The target was a MaoC-like domain-containing protein from Alicyclobacillaceae.

Target sequence: MKRQVEVGMELPELVKGPVTHTDLVKYSGASGDYNPIHTVESFAKAVGLGGVIAHGMLTMAYVGQLLTDYASNDADLVDYGVRFRSMVRPGDTITCKGTIVKVEPSDKGMLAYIQVQALTQNNEVVIKGNATLRFDR

Starting minibinder sequence: DPFTISFDEETDFVRFRRGGSSKKEVLRAAKRAWRRVRRAIDDGDFDEDNIRRAEAFVAILIAEFGVDPDDDDFFEFFE

Backbone model:
Amino acid sequence: MKRQVEVGMELPELVKGPVTHTDLVKYSGASGDYNPIHTVESFAKAVGLGGVIAHGMLTMAYVGQLLTDYASNDADLVDYGVRFRSMVRPGDTITCKGTIVKVEPSDKGMLAYIQVQALTQNNEVVIKGNATLRFDR
Amino acid sequence: DPFTISFDEETDFVRFRRGGSSKKEVLRAAKRAWRRVRRAIDDGDFDEDNIRRAEAFVAILIAEFGVDPDDDDFFEFFE
Repeated sequence: MKRQVEVGMELPELVKGPVTHTDLVKYSGASGDYNPIHTVESFAKAVGLGGVIAHGMLTMAYVGQLLTDYASNDADLVDYGVRFRSMVRPGDTITCKGTIVKVEPSDKGMLAYIQVQALTQNNEVVIKGNATLRFDR
Repeated sequence: DPFTISFDEETDFVRFRRGGSSKKEVLRAAKRAWRRVRRAIDDGDFDEDNIRRAEAFVAILIAEFGVDPDDDDFFEFFE
């Protein structure tokens, strides 16, 4: 079945979380980033953060899943860039969104250019970015 | 290289790019690159660039494999 891809289409939203303290411990363990602002509540409070914060790249990973879920077996994620806007905390739910803003031909199909963002339950933008999916089929 | 990751510290921007590499090639290369950087960190090289790259490789692997920190086998994936 050919995928219909047009400017203005919105990707199916991806909702992740609530983010847990355990999620942050696991990300620290996988990455080797043991900065205690991500895992030790008393330390994060002492340095003025009010509590532990997530690694920014955890949220980048979730927005990446939005893109690869949409791509499925029909496309490849070939370009993906994000800027981190605000912090994510344990208890936050992250809603990932994408909108197709440009479509152009490629060698064997098309390229879809997507603007992405992720927001918390408080409508705080934590990530903005862009991506390119290549549909060769 | 099957993919590149670049960082712009002034704008807090991270970019992943791949050319014609397949999903399998990217995943294999990201896991290899992740292992290499983790060995450096585990050996005491706490360079911020190495840590940032390891975080990015984890993010790419989560995105491409669909592996979630809540999964029971999350760390088995990153061995």

All structures and binding outcomes described here were computed, not measured.

## Variant 1: E64->P and P69->L

Adding E64->P and P69->L to the binder was predicted to make binding much weaker. E64 had only grazed the target, whereas loop residue P69 had rested against target D23, K26 and L58. The variant could not be placed reliably. Proline may have disrupted helix 2, or leucine may have loosened the loop. The starting design remained the parent sequence.

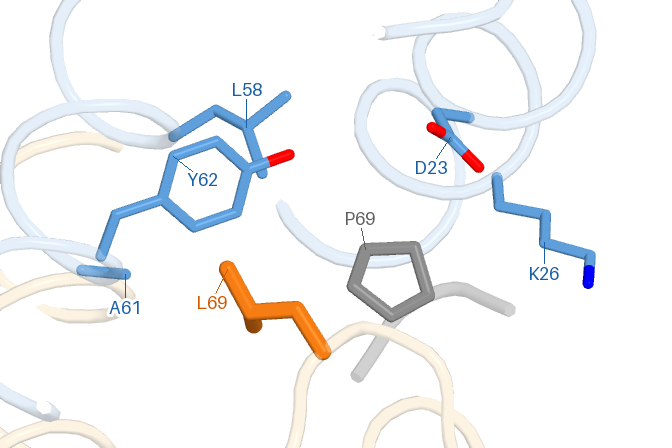
P69->L beside target D23, K26 and L58, with the old side chain gray, the new one orange and target residues blue. Dashes in these pictures mark polar contacts in a single prediction; the discussion ignores those that don't recur across predictions.

## Variant 2: E55->A

After E55->A, the modelled binder held the target more loosely than the parent sequence did. In helix 2, E55 had lain against target Y27, S31, D33, H55 and M57. Alanine kept only the M57 contact and a backbone hydrogen bond to Y27. The lost packing apparently outweighed any relief of repulsion from D33, and the replacement was dropped.

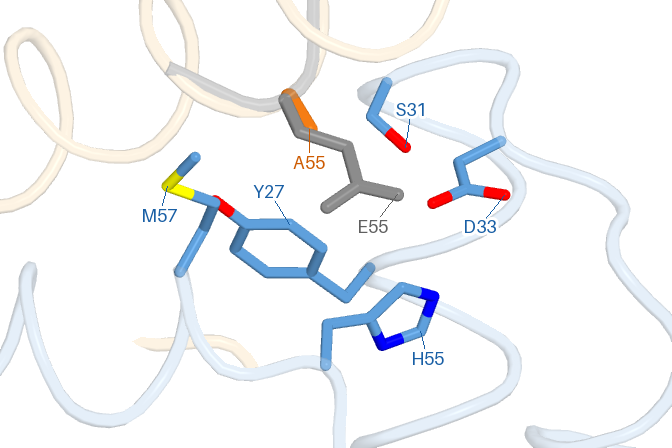
E55->A among target Y27, S31, D33, H55 and M57.

## Variant 3: D12->G and R52->I

D12->G and R52->I in the binder were expected to lower affinity sharply. D12, in strand 2, lost its backbone hydrogen bond and packing with target F84, while position 52 in helix 2 still only skimmed target M57. Flexible glycine may have frayed the strand, although the effects could not be separated. Neither replacement was kept.

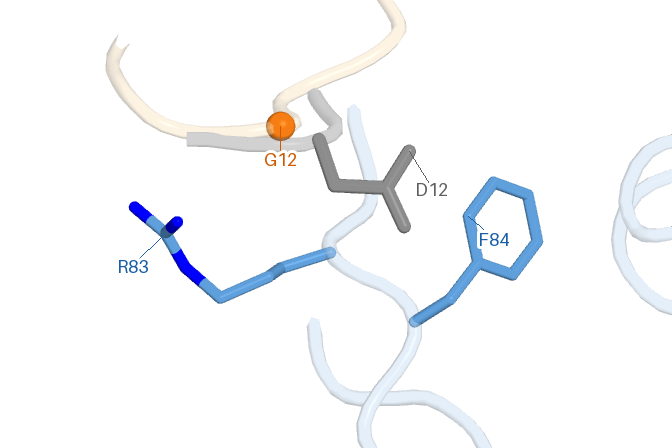
D12->G beside target R83 and F84.

## Variant 4: G20->D

Adding G20->D was predicted to make little difference to binding. The loop glycine had scarcely reached target R134, and aspartate formed salt bridges with both K108 and R134. Exposed charge pairs often gain little over contact with water, which may explain the result. The parent sequence stood.

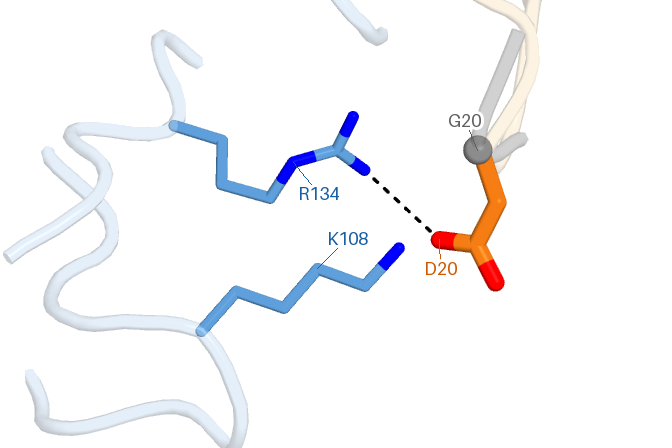
G20->D near target K108 and R134.

## Variant 5: F75->L

After F75->L, the binder was predicted to hold the target more tightly. In helix 3, phenylalanine had touched target K26 and G29, while leucine touched only K26. The contacts did not explain the gain, though a smaller hydrophobic group may have fitted more easily. This variant became the parent sequence.

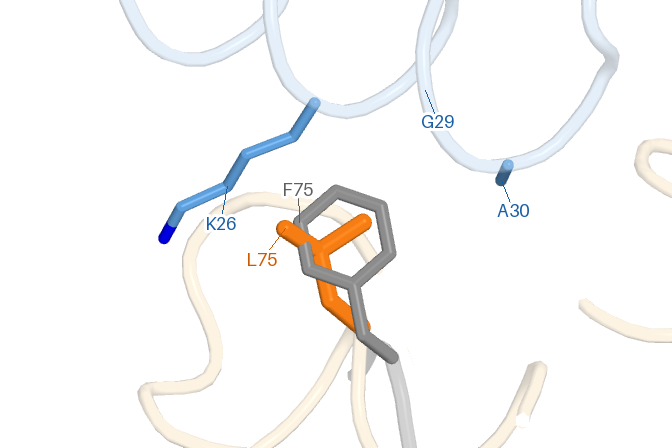
F75->L against target K26, G29 and A30.

## Variant 6: G20->D and D70->S

G20->D and D70->S were expected to leave affinity essentially intact. Here D20 only brushed target K108 and R134. Serine removed a negative loop charge near target D23, and binder P69 gained contact with target Y62. The repulsion had probably been mild, and neither replacement was retained.

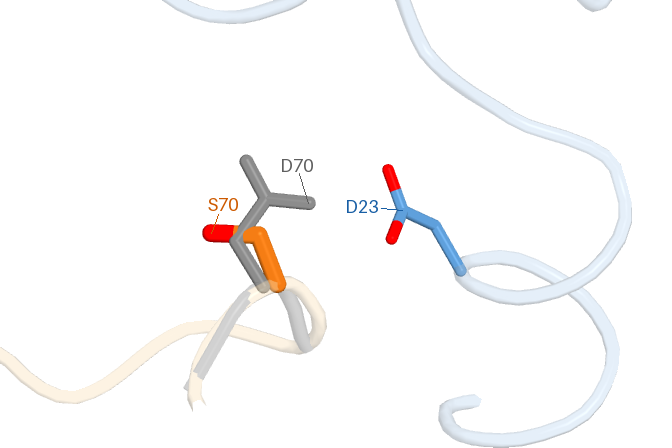
D70->S near target D23.

## Variant 7: A59->V

Adding A59->V was predicted to weaken binding. In helix 2, alanine had nestled against target M57 and A61, its backbone hydrogen-bonded to Y27. Valine reached M60 but lost that bond, and binder R38 and A54 lost contact with target S31. The branched side chain probably displaced the helix, so alanine was kept.

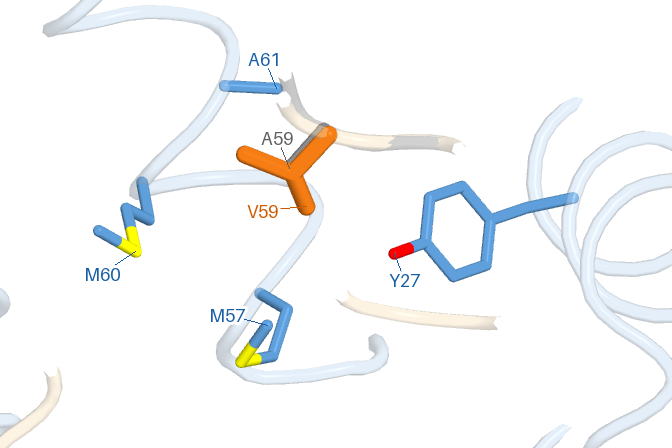
A59->V among target Y27, M57, M60 and A61.

## Variant 8: F13->T and W34->L

After F13->T and W34->L, the modelled binder gripped the target more tightly than the parent sequence did. In strand 2, T13 kept contact with target V82 and R83 but not G81, while binder R15 gained contact with target Y80 and a hydrogen bond to N130. In helix 1, leucine gave up tryptophan's hydrogen bond to the backbone of target A30.

Threonine favors strands and may have steadied the pairing, but neither replacement could be credited alone. Both entered the parent sequence.

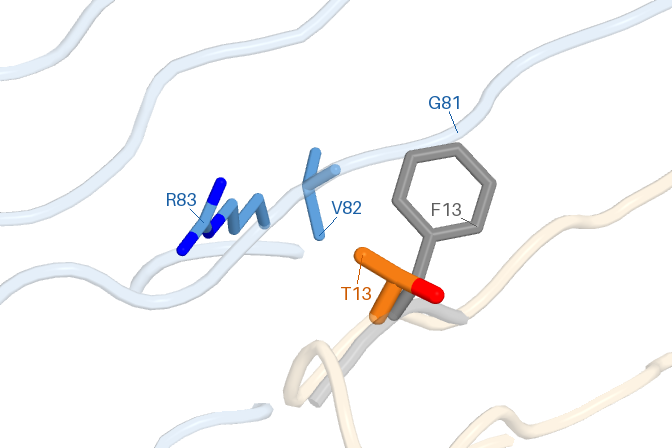
F13->T beside target G81, V82 and R83.

## Variant 9: L75->K

L75->K was expected to lower affinity. In the parent sequence, leucine now lay against target K26, G29 and A30. Lysine made no lasting contact, and binder I62 and V67 lost their hydrogen bonds to target Q65. A positive charge probably suited this largely nonpolar patch beside K26 poorly, and leucine stayed.

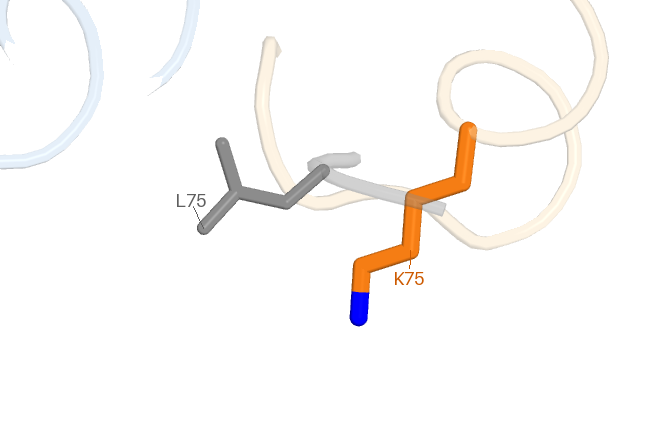
L75->K with the old binder overlaid on the new pose and no target residue near enough to draw.

## Variant 10: A63->G

Adding A63->G was predicted to make binding far weaker. In helix 2, alanine had sat against target G64, with a backbone hydrogen bond to T68. Glycine kept neither contact. Removing the methyl group probably cost both a close fit and helix stability. The variant was discarded.

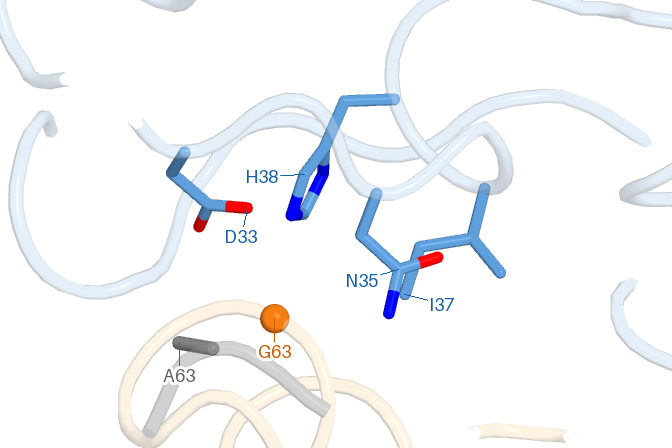
A63->G with the old binder overlaid on the new pose, near target D33, N35, I37 and H38.

## Variant 11: R18->F and A56->R

After R18->F and A56->R, the predicted hold on the target was much looser. In strand 2, F18 kept the backbone bond to target V78 but lacked arginine's salt bridge to D76. In helix 2, R56 still touched target M57, while binder F7 lost M57 and binder D12 lost target F84. The missing salt bridge or crowding by R56 could have been responsible, and both replacements were dropped.

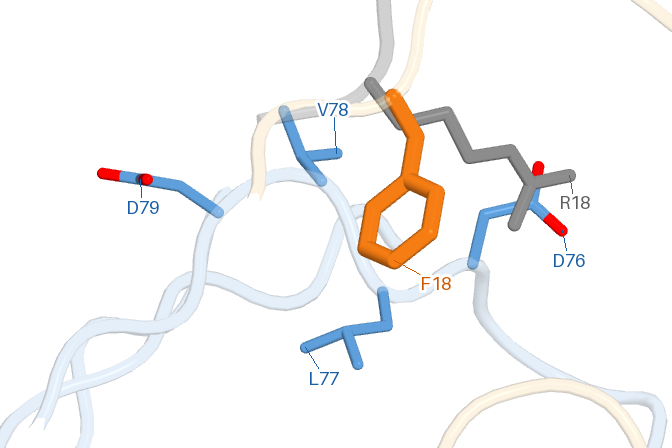
R18->F beside target D76, L77, V78 and D79.

## Variant 12: V67->L and D68->N

The loop replacements V67->L and D68->N were expected to leave affinity about the same. L67 preserved the backbone hydrogen bond to target Q65, while N68 traded a salt bridge with target K16 for a glancing contact. That bridge appeared dispensable, and the parent sequence was unchanged.

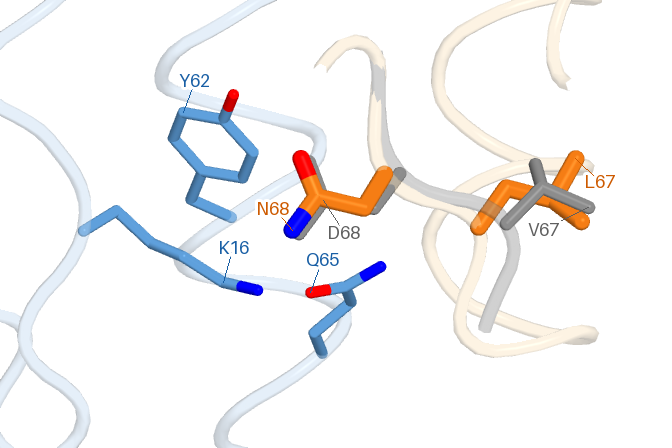
V67->L and D68->N near target K16, Y62 and Q65.

## Variant 13: D12->H

Adding D12->H was predicted to leave binding much as it was. Histidine lost the packing against target F84 but maintained the backbone hydrogen bond, suggesting that strand pairing mattered more here than the side chain. Aspartate was retained.

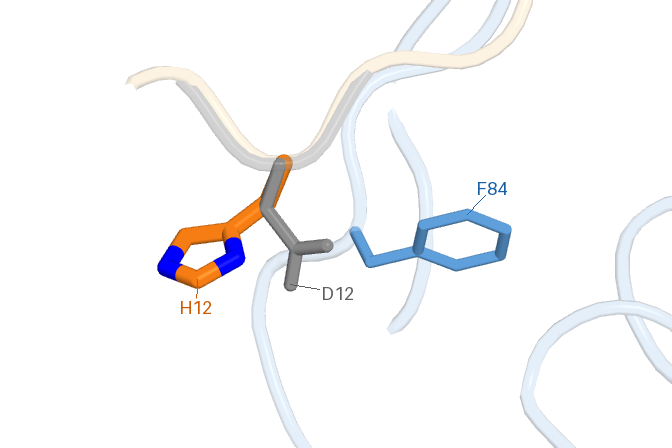
D12->H beside target F84.

## Variant 14: R17->I

After R17->I, the modelled binder held on more loosely. In strand 2, arginine had formed a salt bridge with target D79, which isoleucine hardly reached. Binder T13 also lost contact with target V82 and R83, and binder R15 with target Y80. A branched, nonpolar group at this polar site may have shifted the strand. It was not carried forward.

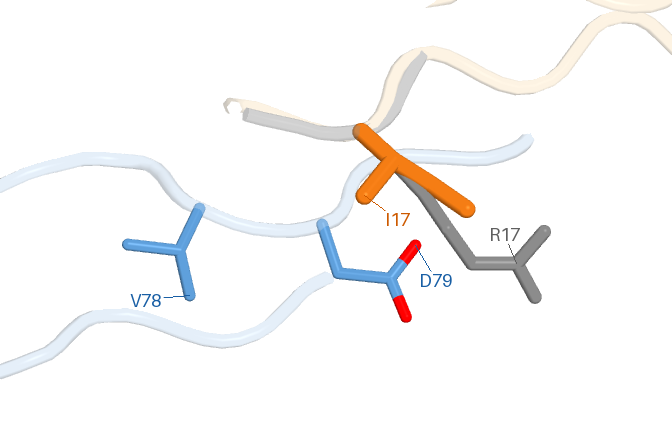
R17->I beside target V78 and D79.

## Variant 15: L34->M

L34->M was expected to reduce affinity greatly. In helix 1, leucine had only grazed target A30 and S31. Methionine settled against S31, while binder R38 lost its contact there. This small exchange did not explain so large an effect, and leucine remained.

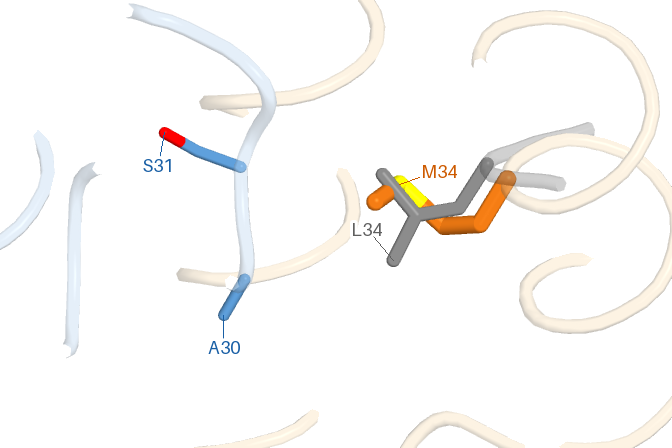
L34->M near target A30 and S31.

## Variant 16: D68->N

Adding D68->N alone was predicted to make binding no different. In the loop, asparagine exchanged the salt bridge with target K16 for hydrogen bonds to K16 and Q65. A neutral polar group apparently served as well as a charge, and the parent sequence stood.

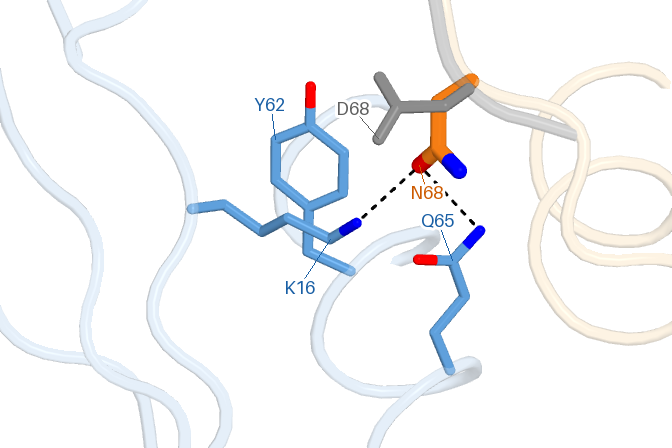
D68->N near target K16, Y62 and Q65.

## Variant 17: A63->E

After A63->E, the binder was predicted to hold the target far more loosely, and no dependable pose emerged. Alanine had fitted closely against target G64, where the helices probably left no room for a long, charged side chain. Together with the glycine result, this suggested a narrow size preference. Alanine was kept.

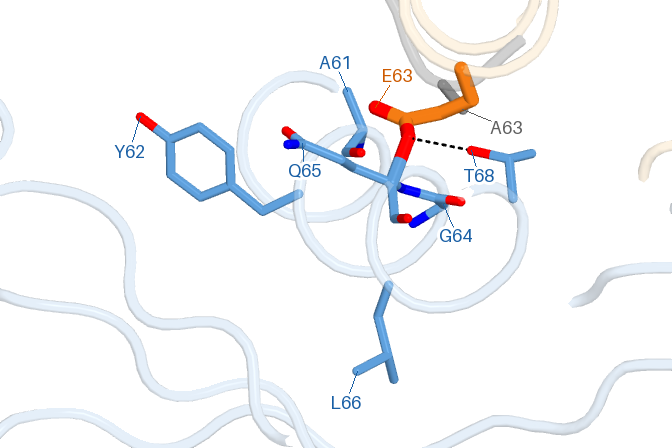
A63->E near target A61, G64, Q65 and T68.

## Variant 18: R17->Q

R17->Q was expected to leave affinity intact. Like isoleucine, glutamine lost the salt bridge and made only slight contact with target V78 and D79. The earlier penalty therefore probably reflected isoleucine's shape or nonpolar character more than the missing charge. The parent sequence was retained.

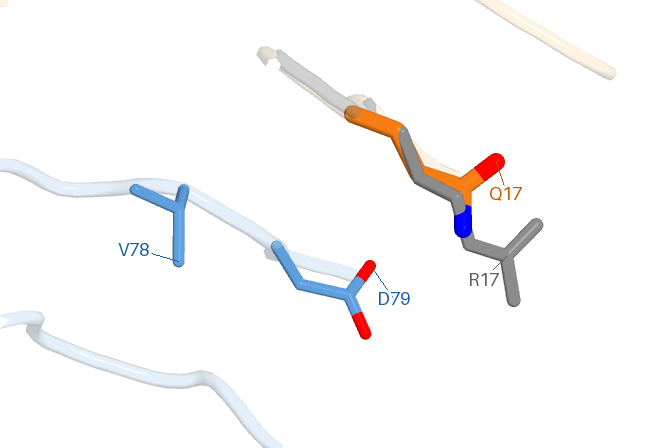
R17->Q beside target V78 and D79.

## What the predictions favored

The best design was variant 8, which carried F13->T, W34->L and F75->L. It had a confidently modelled interface and was predicted to bind more tightly than the starting design.

Final sequence: DPFTISFDEETDTVRFRRGGSSKKEVLRAAKRALRRVRRAIDDGDFDEDNIRRAEAFVAILIAEFGVDPDDDDFLEFFE

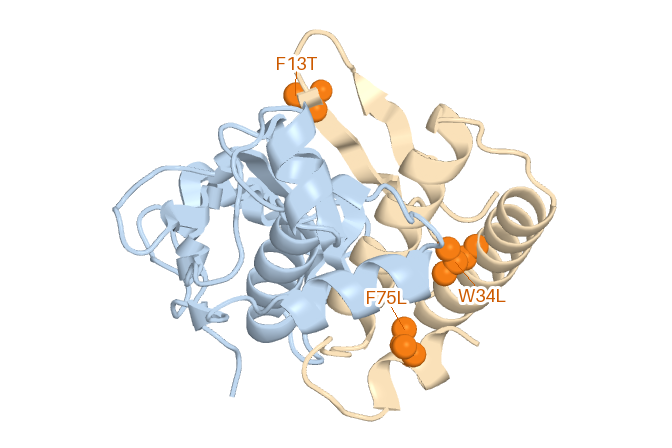
The final complex, with the target pale blue, the binder pale orange and side chains differing from the start as orange spheres.

The predictions favored a binder strand paired with the target's V78 to F84 segment through the backbones of binder residues 12, 14, 16 and 18. Aspartate or histidine served at position 12, and a long polar side chain at 17, where isoleucine was disfavored. Glycine at 12 and the loss of R18 or P69 each appeared only in poorly performing pairs, so these remained tentative warnings.

Binder helix 2 needed a close fit along target Y27, M57, A61 and G64. The models favored glutamate's reach over alanine at 55, and alanine at both 59 and 63, with valine to be avoided at the former and glycine or glutamate at the latter. Against target K26, G29 and A30, position 75 did best with leucine and poorly with lysine. Leucine was strongly preferred to methionine at 34, and came in alongside threonine at 13. Adjusting charges at loop positions 20, 68 and 70 offered little predicted benefit, so this target appeared chiefly to reward strand pairing and well-sized side chains.